Researcher: The target is the Amphi-Trp domain-containing protein from Nibricoccus aquaticus: MASNRTLLAALSEQLEPKGTFVLGGESIILLGQKKLKVGERYPITFEGAVYELEITAIETTRFSVRYKNEEITRPIVITKSGK

The starting binder is a nanobody, numbered sequentially rather than by an antibody scheme: QVQLVESGGGSVQAGGSLRLSCAASGTYFRIVNMGWFRQAPGKEREGVAALFIGLGRTYYADSVKGRFTVSLDNAKNTVYLQMNSLKPEDTALYYCAAQVVLDTGGDRGELHRYWGQGTQVTVSA

This is the structural model for those sequences.
Amino acid sequence: MASNRTLLAALSEQLEPKGTFVLGGESIILLGQKKLKVGERYPITFEGAVYELEITAIETTRFSVRYKNEEITRPIVITKSGK
Amino acid sequence: QVQLVESGGGSVQAGGSLRLSCAASGTYFRIVNMGWFRQAPGKEREGVAALFIGLGRTYYADSVKGRFTVSLDNAKNTVYLQMNSLKPEDTALYYCAAQVVLDTGGDRGELHRYWGQGTQVTVSA
Repeated sequence: MASNRTLLAALSEQLEPKGTFVLGGESIILLGQKKLKVGERYPITFEGAVYELEITAIETTRFSVRYKNEEITRPIVITKSGK
Repeated sequence: QVQLVESGGGSVQAGGSLRLSCAASGTYFRIVNMGWFRQAPGKEREGVAALFIGLGRTYYADSVKGRFTVSLDNAKNTVYLQMNSLKPEDTALYYCAAQVVLDTGGDRGELHRYWGQGTQVTVSA
């Protein structure tokens, strides 16, 4: 059984962040076409199963996600195609 | 390098309108989103409005929703903030901000955030 940390690392690499913004004083990240605040969950399909990742932090150039008891911080990287 | 230049600030009476502009210039970059922040004396900077280029989606803080409109001239890399029905509490230094991807020759790029120097908006009773 793969560890939750190893799984989280793989899941987080499949995320497609499109950028961040702030409204009022609340940070928002755009993942795919979904707008998410800290504390909200994002479903992701990986190898035929659906997992839910919780957003735990949103910063200007990076964000953090949690799966069960594991947490990882990822840089926000945009593909050149922009789609 | 990316440079943001704001313009259009000034003084108006309550109920009036102003249009801010923010032009992005430089080479080898693509804008992901552009938006406006503001900071009044003694207060923290707050986000006002944002536009995501690829999605064509706009977002507004509750305090300005219905009164402010953000728009983009993609050919000029310029974002506008139309401010209508201005109130004294809208008085602030308004900053343009953009997230961009710099062209480094790869198929992926990291986001960078750039800020303008700010333009003053003053609304008198």

Where do they meet?

Modeller: The binder's CDR2 and framework cover the target's strands around Phe21 and Leu30, while CDR3 follows the target's loop from Ile76 to Lys80. Side chains from CDR1 and CDR3 hydrogen-bond to the backbone of target Thr20. All structures and binding changes here are computed, and none is confirmed by measurement.

Researcher: Call the best design so far the parent. Would R113E, in CDR3, leave the binder binding any differently?

Modeller: Yes, far more weakly, by prediction. The binder's Arg113 hydrogen-bonds to the backbone of target Thr20 and rests against Thr60. The variant has no reliable placement on the target. Glutamate is shorter, oppositely charged and unable to donate that bond, which may explain the loss. The parent stays.

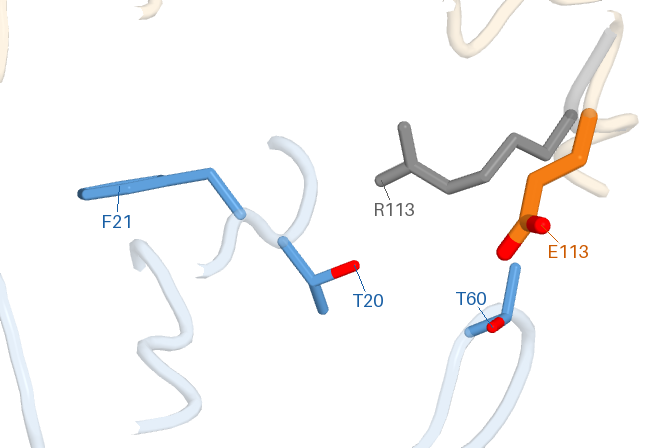
R113E laid onto the parent's pose near target Thr20, Phe21 and Thr60, with the old side chain gray, the new one orange and target residues blue. In every panel, a dashed line is a polar contact in that particular model; the discussion ignores those that don't recur across predictions.

Researcher: What consequence do A50G and F52P in CDR2, with G105H in CDR3, have for binding?

Modeller: Predicted binding becomes much weaker, so none is kept. The binder's Ala50 and Phe52 both touch target Phe21, and Phe52 also covers Gly19, Thr20 and Leu30; Gly105 only grazes Lys80. The variant's pose is uncertain. Losing the aromatic ring is a plausible cause, but the replacements are not separated.

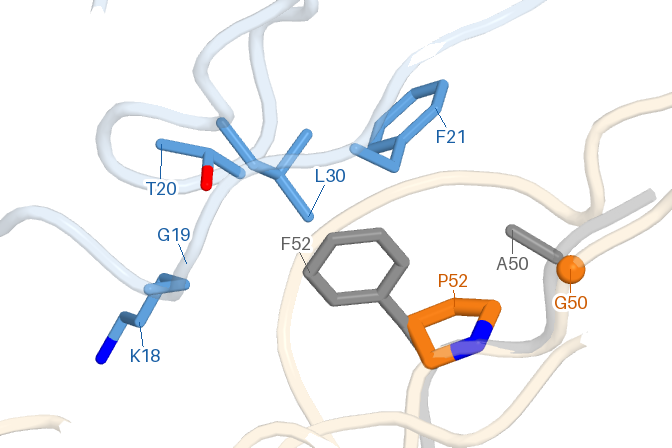
F52P and A50G laid onto the parent's pose near target Thr20, Phe21 and Leu30.

Researcher: Evaluate the effect of A50V alone on affinity.

Modeller: Predicted affinity increases. Alanine reaches only target Phe21, whereas valine also reaches Leu23, probably filling this hydrophobic patch better. CDR3 contacts shift too: the binder's Leu111 trades target Ile78 for Thr61, and Gly109 loses its backbone bond to Ile78. This variant becomes the parent.

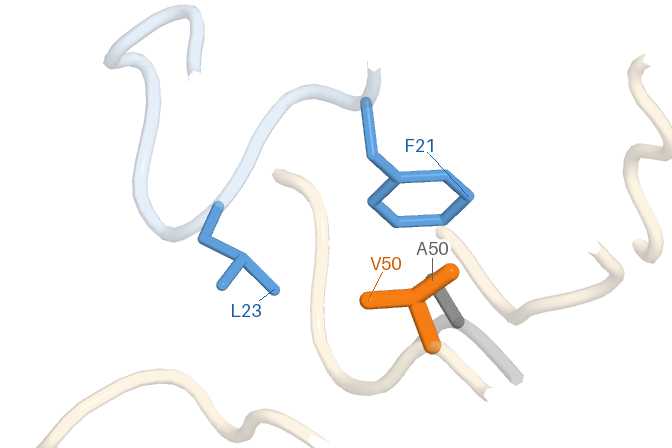
A50V beside target Phe21 and Leu23.

Researcher: Would V50A with L55P, both in CDR2, change binding?

Modeller: Yes, it is expected to weaken. Returning to alanine gives up target Leu23, and proline at binder position 55 keeps Leu30 but loses Gln33. Undoing the valine could be enough, so proline's share is unclear. Val50 and Leu55 stay.

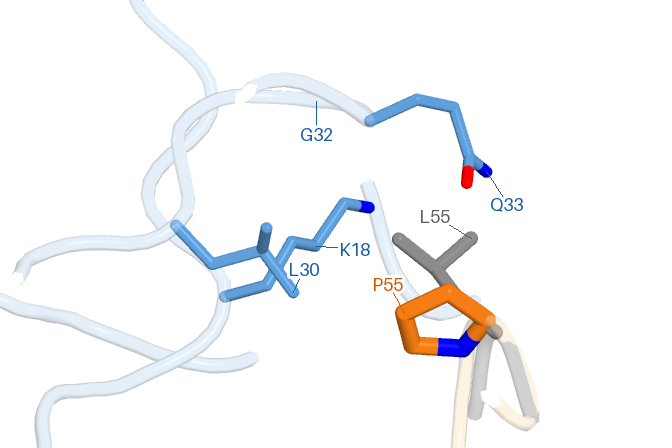
L55P near target Leu30 and Gln33.

Researcher: What do N33W in CDR1 and Y59T in CDR2 do to binding?

Modeller: Modelled binding becomes far weaker, with no dependable pose, and both are dropped. The binder's Asn33 bonds to the backbone of target Thr20, and Tyr59 lies against Leu30 and Lys35. Tryptophan may crowd the first site, and threonine may fall short of the second.

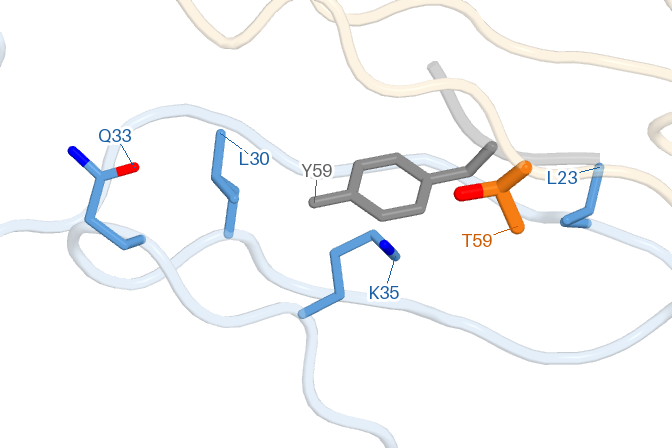
Y59T near target Leu30 and Lys35.

Researcher: How does D107S, in CDR3, affect affinity?

Modeller: It has no discernible effect on predicted affinity. Aspartate and serine make the same backbone-to-backbone hydrogen bond with target Lys80, which suggests the negative charge adds little. The parent keeps Asp107.

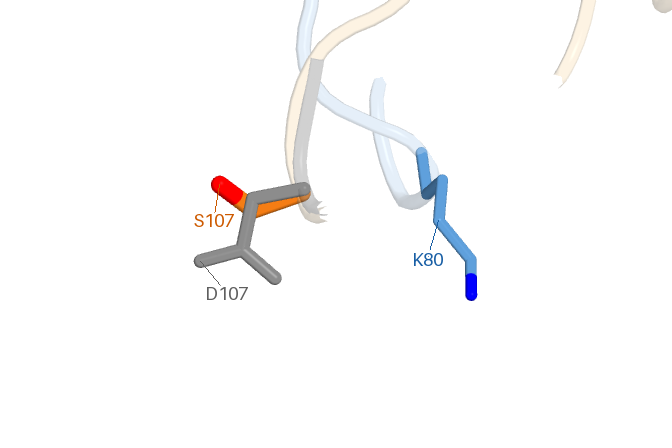
D107S beside target Lys80.

Researcher: Would Q99E with D107L, both in CDR3, bind any differently?

Modeller: Yes, much more weakly in the prediction, which finds no convincing arrangement. The binder's Gln99 hydrogen-bonds to target Thr20 and to the backbone at Thr20 and Thr60. Glutamate has the same shape but lacks the amide's donor group, a likely problem, although leucine could also disturb the backbone bond to Lys80. Neither is kept.

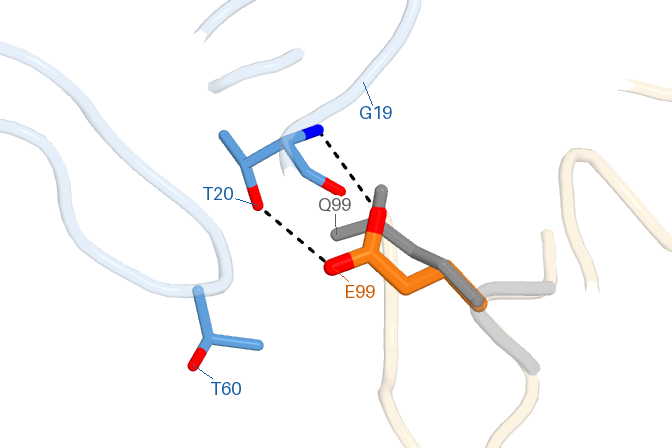
Q99E near target Gly19, Thr20 and Thr60.

Researcher: What consequence does D107E have?

Modeller: Essentially none; computed binding is unchanged. Glutamate loses the backbone bond to target Lys80 and only brushes Thr79 and Lys80, so even that bond seems dispensable. The parent stands.

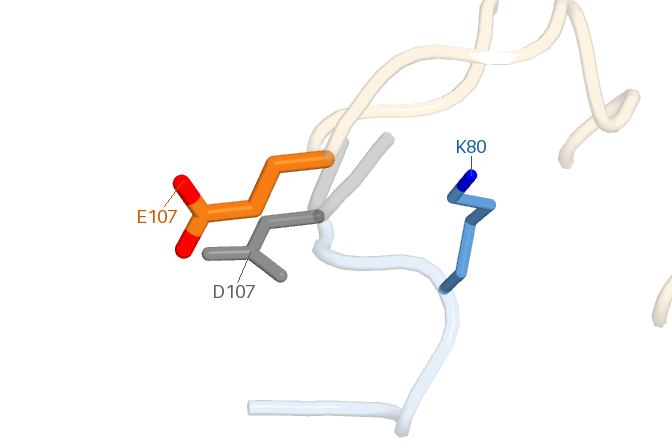
D107E beside target Lys80.

Researcher: Evaluate V50A and R57L in CDR2, together with R113M.

Modeller: Predicted affinity decreases sharply. Alanine loses target Leu23, and Leu57 exchanges arginine's hydrogen bonds to Gln33 for contact with Leu30. Methionine touches Thr60 but cannot replace the arginine's bond to Thr20, and the binder's Asn33 lets go of Thr20 too. Losses there may dominate, though no replacement is isolated. All are discarded.

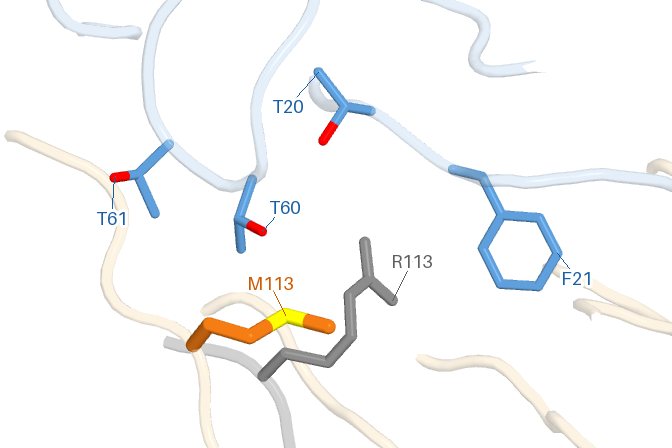
R113M near target Thr20, Phe21 and Thr60.

Researcher: Would R57N alone make a difference?

Modeller: No, essentially none is predicted. The binder's Arg57 bonds to both the side chain and backbone of target Gln33, while asparagine merely skims Gln33 and Leu30. Those bonds apparently add little, perhaps because water can satisfy the same groups. The parent is unchanged.

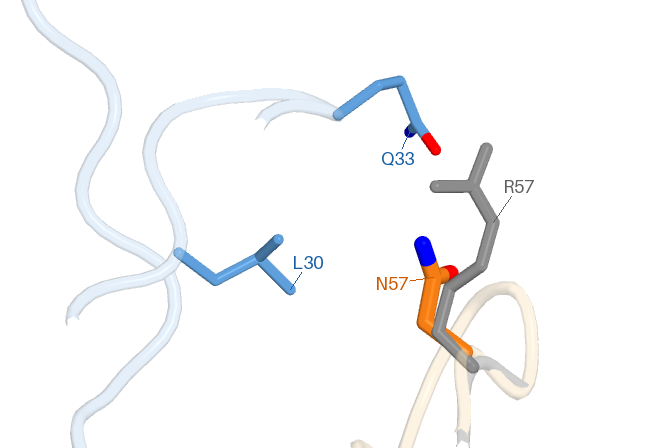
R57N near target Leu30 and Gln33.

Researcher: What follows from R30F, V32Q and N33L, all in CDR1?

Modeller: Binding is expected to become weaker. The binder's Arg30 and Asn33 lose their bonds to the target backbone at Thr79 and Thr20, which nonpolar side chains cannot make. Phe30 takes over Val32's contact with target Ile78, and Gln32 bonds to the Lys18 backbone, but these evidently do not compensate. The set is dropped.

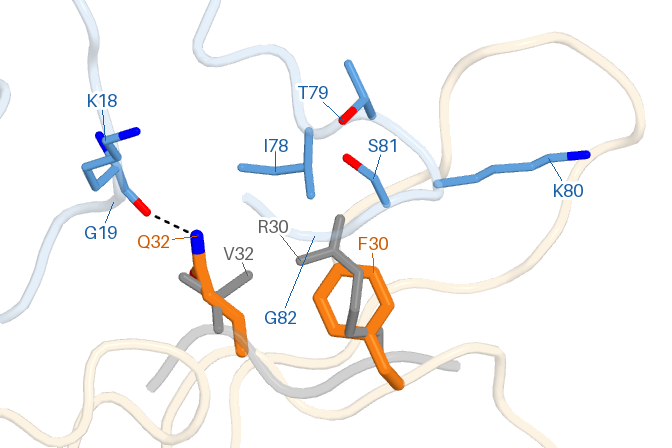
R30F and V32Q near target Lys18, Ile78 and Thr79.

Researcher: How do N33I, L55W and D107L together affect affinity?

Modeller: Computed affinity falls steeply, and the binder has no settled position. Isoleucine cannot make Asn33's bond to target Thr20, tryptophan adds bulk where Leu55 meets Leu30 and Gln33, and Leu107 puts a hydrophobic group near Lys80. Every replacement of binder Asn33 so far accompanies a loss, but never alone, so its role remains an inference. The parent stays.

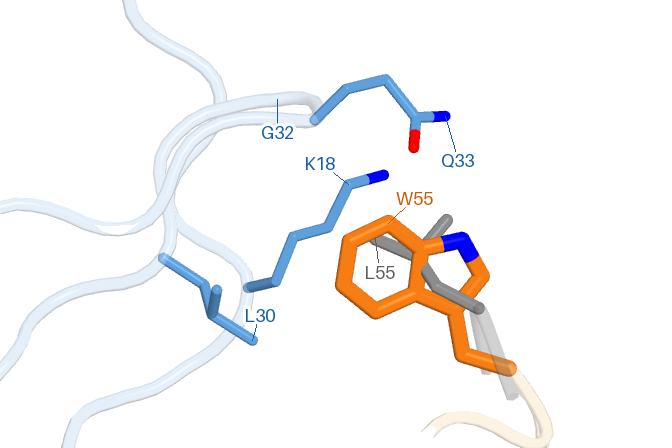
L55W near target Leu30 and Gln33.

Researcher: Would Y59D leave binding any different?

Modeller: Yes, weaker by prediction. Aspartate forms a salt bridge with target Lys35 and touches Leu23, but loses tyrosine's packing against Leu30 and Lys35. The binder's Arg57 also ends up near the like-charged Lys35. The ring seems worth more than the charge pair, and Tyr59 is retained.

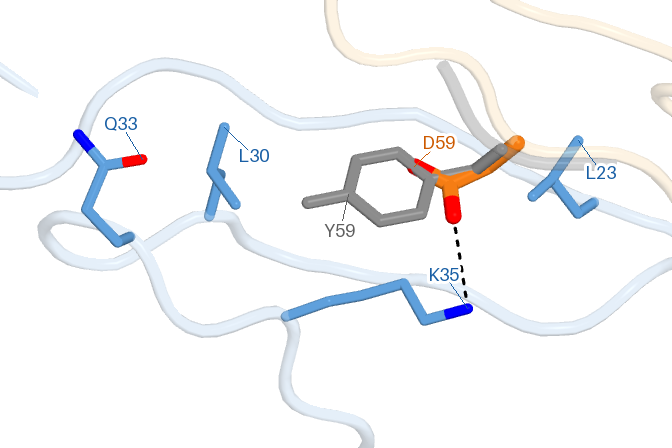
Y59D near target Leu23, Leu30 and Lys35.

Researcher: What consequence does R113G have?

Modeller: Modelled binding becomes weaker. Glycine makes no lasting target contact, so the arginine's bond to Thr20 disappears. The binder's Asn33 loses Thr20 as well, and Val50 loses Leu23, suggesting that Arg113 helps hold the wider interface in place. It stays.

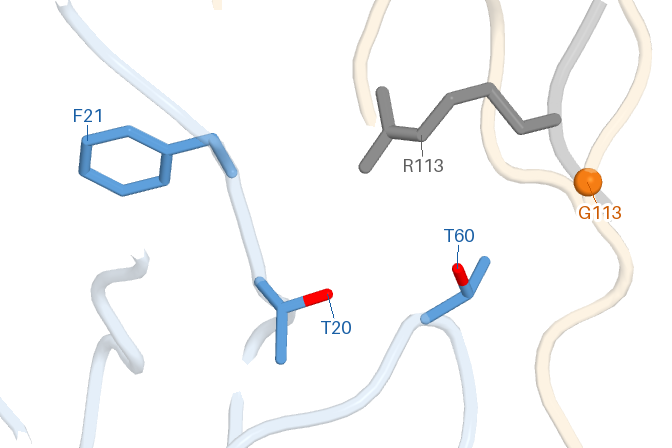
R113G near target Thr20, Phe21 and Thr60.

Researcher: Evaluate F52Y in CDR2, with D103N and L111M in CDR3.

Modeller: Predicted affinity decreases greatly, leaving no trustworthy pose. The binder's Phe52 covers target Lys18 through Phe21 and Leu30, where an added hydroxyl may not fit. Asparagine cannot make Asp103's salt bridge to Lys80, and methionine reshapes the side chain lying against Thr61 and Ile76. Each looks conservative, and any could be responsible. None is kept.

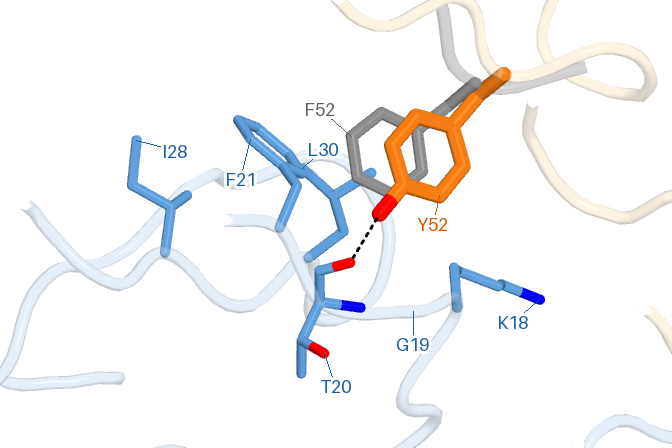
F52Y near target Gly19, Thr20, Phe21 and Leu30.

Researcher: Would Y59E with Q99L bind differently from the parent?

Modeller: Yes, more weakly, as predicted. Glu59 forms a salt bridge with target Lys35 but gives up Leu30, much as aspartate does. Leu99 forfeits glutamine's hydrogen bonds to Thr20 and Thr60. Both losses may contribute, and the parent stands.

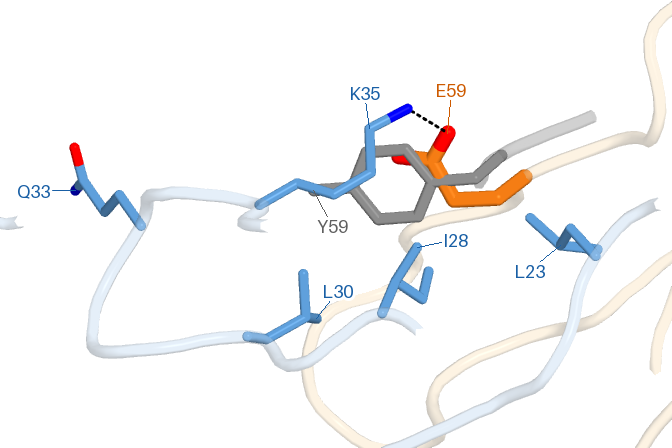
Y59E near target Leu30 and Lys35.

Researcher: What does R57L do when paired with G106D in CDR3?

Modeller: Predicted binding becomes stronger, and both enter the parent. Leu57 trades the bonds to target Gln33 for hydrophobic contact with Leu30. Gly106 only grazes Lys80, Asp106 has no persistent partner, and the binder's Asp103 loses its salt bridge. Leucine offers the more visible explanation, but the pair is not separated. Its earlier poor showing may reflect the accompanying V50A and R113M.

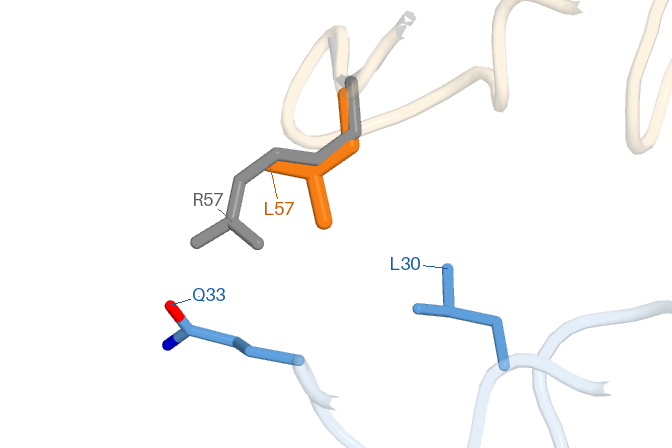
R57L near target Leu30 and Gln33.

Researcher: How do V50A, L57K and R113A affect affinity?

Modeller: Expected affinity decreases. Ala50 loses target Leu23, Lys57 leaves Leu30 and scarcely reaches Gln33, and Ala113 cannot bond to Thr20. The binder's Arg30 and Asn33 also lose their original bonds to the target backbone. With several plausible causes, none can be singled out, and the parent remains.

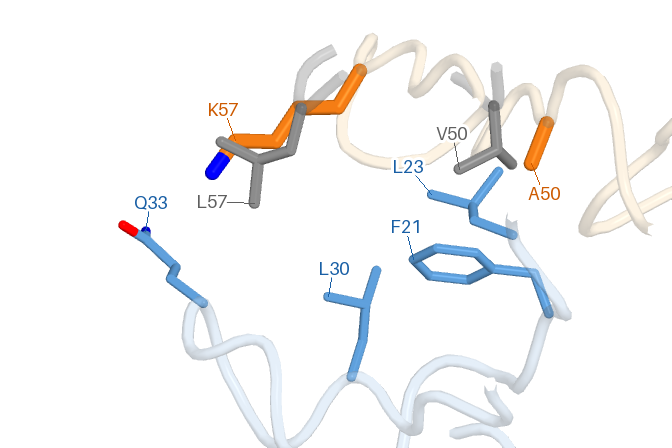
V50A and L57K near target Phe21, Leu23, Leu30 and Gln33.

Researcher: Would G54S and L55F in CDR2, with H112T in CDR3, change binding?

Modeller: Yes, it is predicted to strengthen, and all are carried forward. Ser54 touches target Lys18, where glycine has no regular contact, and Phe55 lies against Gln33 as leucine does. The binder's Phe52 gains contact with Thr20, and Asp103 regains its salt bridge to Lys80. Neither residue at 112 steadily touches the target, so contacts say nothing about its share. The credit belongs to the set.

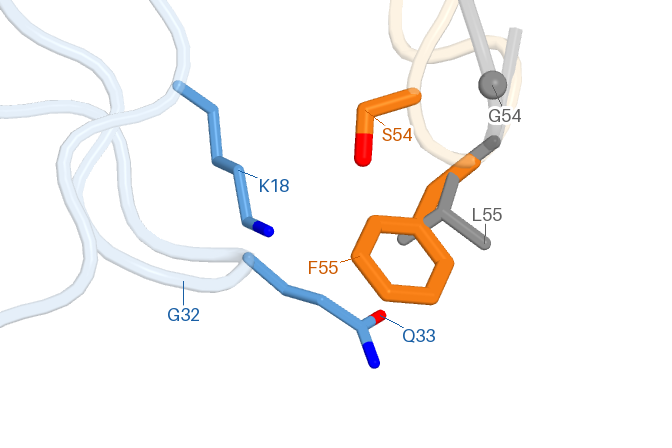
L55F and G54S near target Lys18, Gly32 and Gln33.

Researcher: Which design is best overall?

Modeller: That last variant, carrying A50V, G54S, L55F, R57L, G106D and H112T. It is predicted to bind far better than the start, with a confidently modelled interface: QVQLVESGGGSVQAGGSLRLSCAASGTYFRIVNMGWFRQAPGKEREGVAVLFISFGLTYYADSVKGRFTVSLDNAKNTVYLQMNSLKPEDTALYYCAAQVVLDTGDDRGELTRYWGQGTQVTVSA

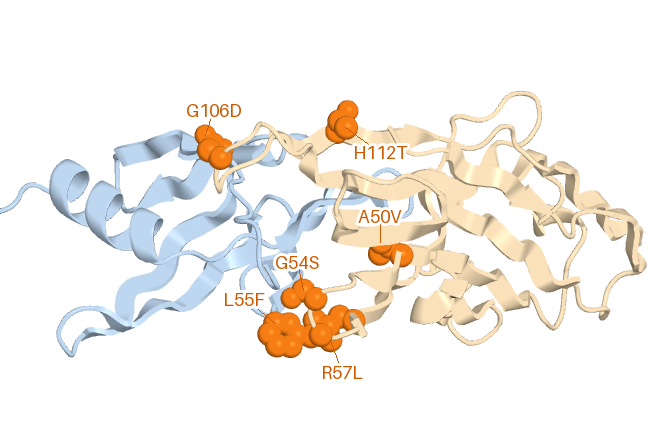
The whole final complex, with the target pale blue, the binder pale orange and side chains that differ from the start as orange spheres.

Researcher: What does this target want from a binder?

Modeller: The predictions favor hydrogen-bond donors facing the backbone of target Thr20: binder Arg113 most clearly, with Asn33 and Gln99 supported only by combined replacements. Acidic or nonpolar side chains at these positions are best avoided.

Over target Phe21 and Leu30, they favor hydrophobic cover from CDR2: valine rather than alanine at 50, and tyrosine rather than an acid at 59, despite the salt bridge on offer. Phe52 and Leu57 appear to suit the same patch, with Ser54 and Phe55 at its edge, though their individual contributions are unresolved.

Along the target's Ile76 to Lys80 loop, the best model keeps nonpolar Val32, Val101 and Leu111 against the isoleucines, Arg30 bonded to Thr79, and Asp103 paired with Lys80. Binder position 107 tolerates serine or glutamate without predicted gain. Overall, the predictions favor improving the hydrophobic fit while preserving the hydrogen bonds to Thr20.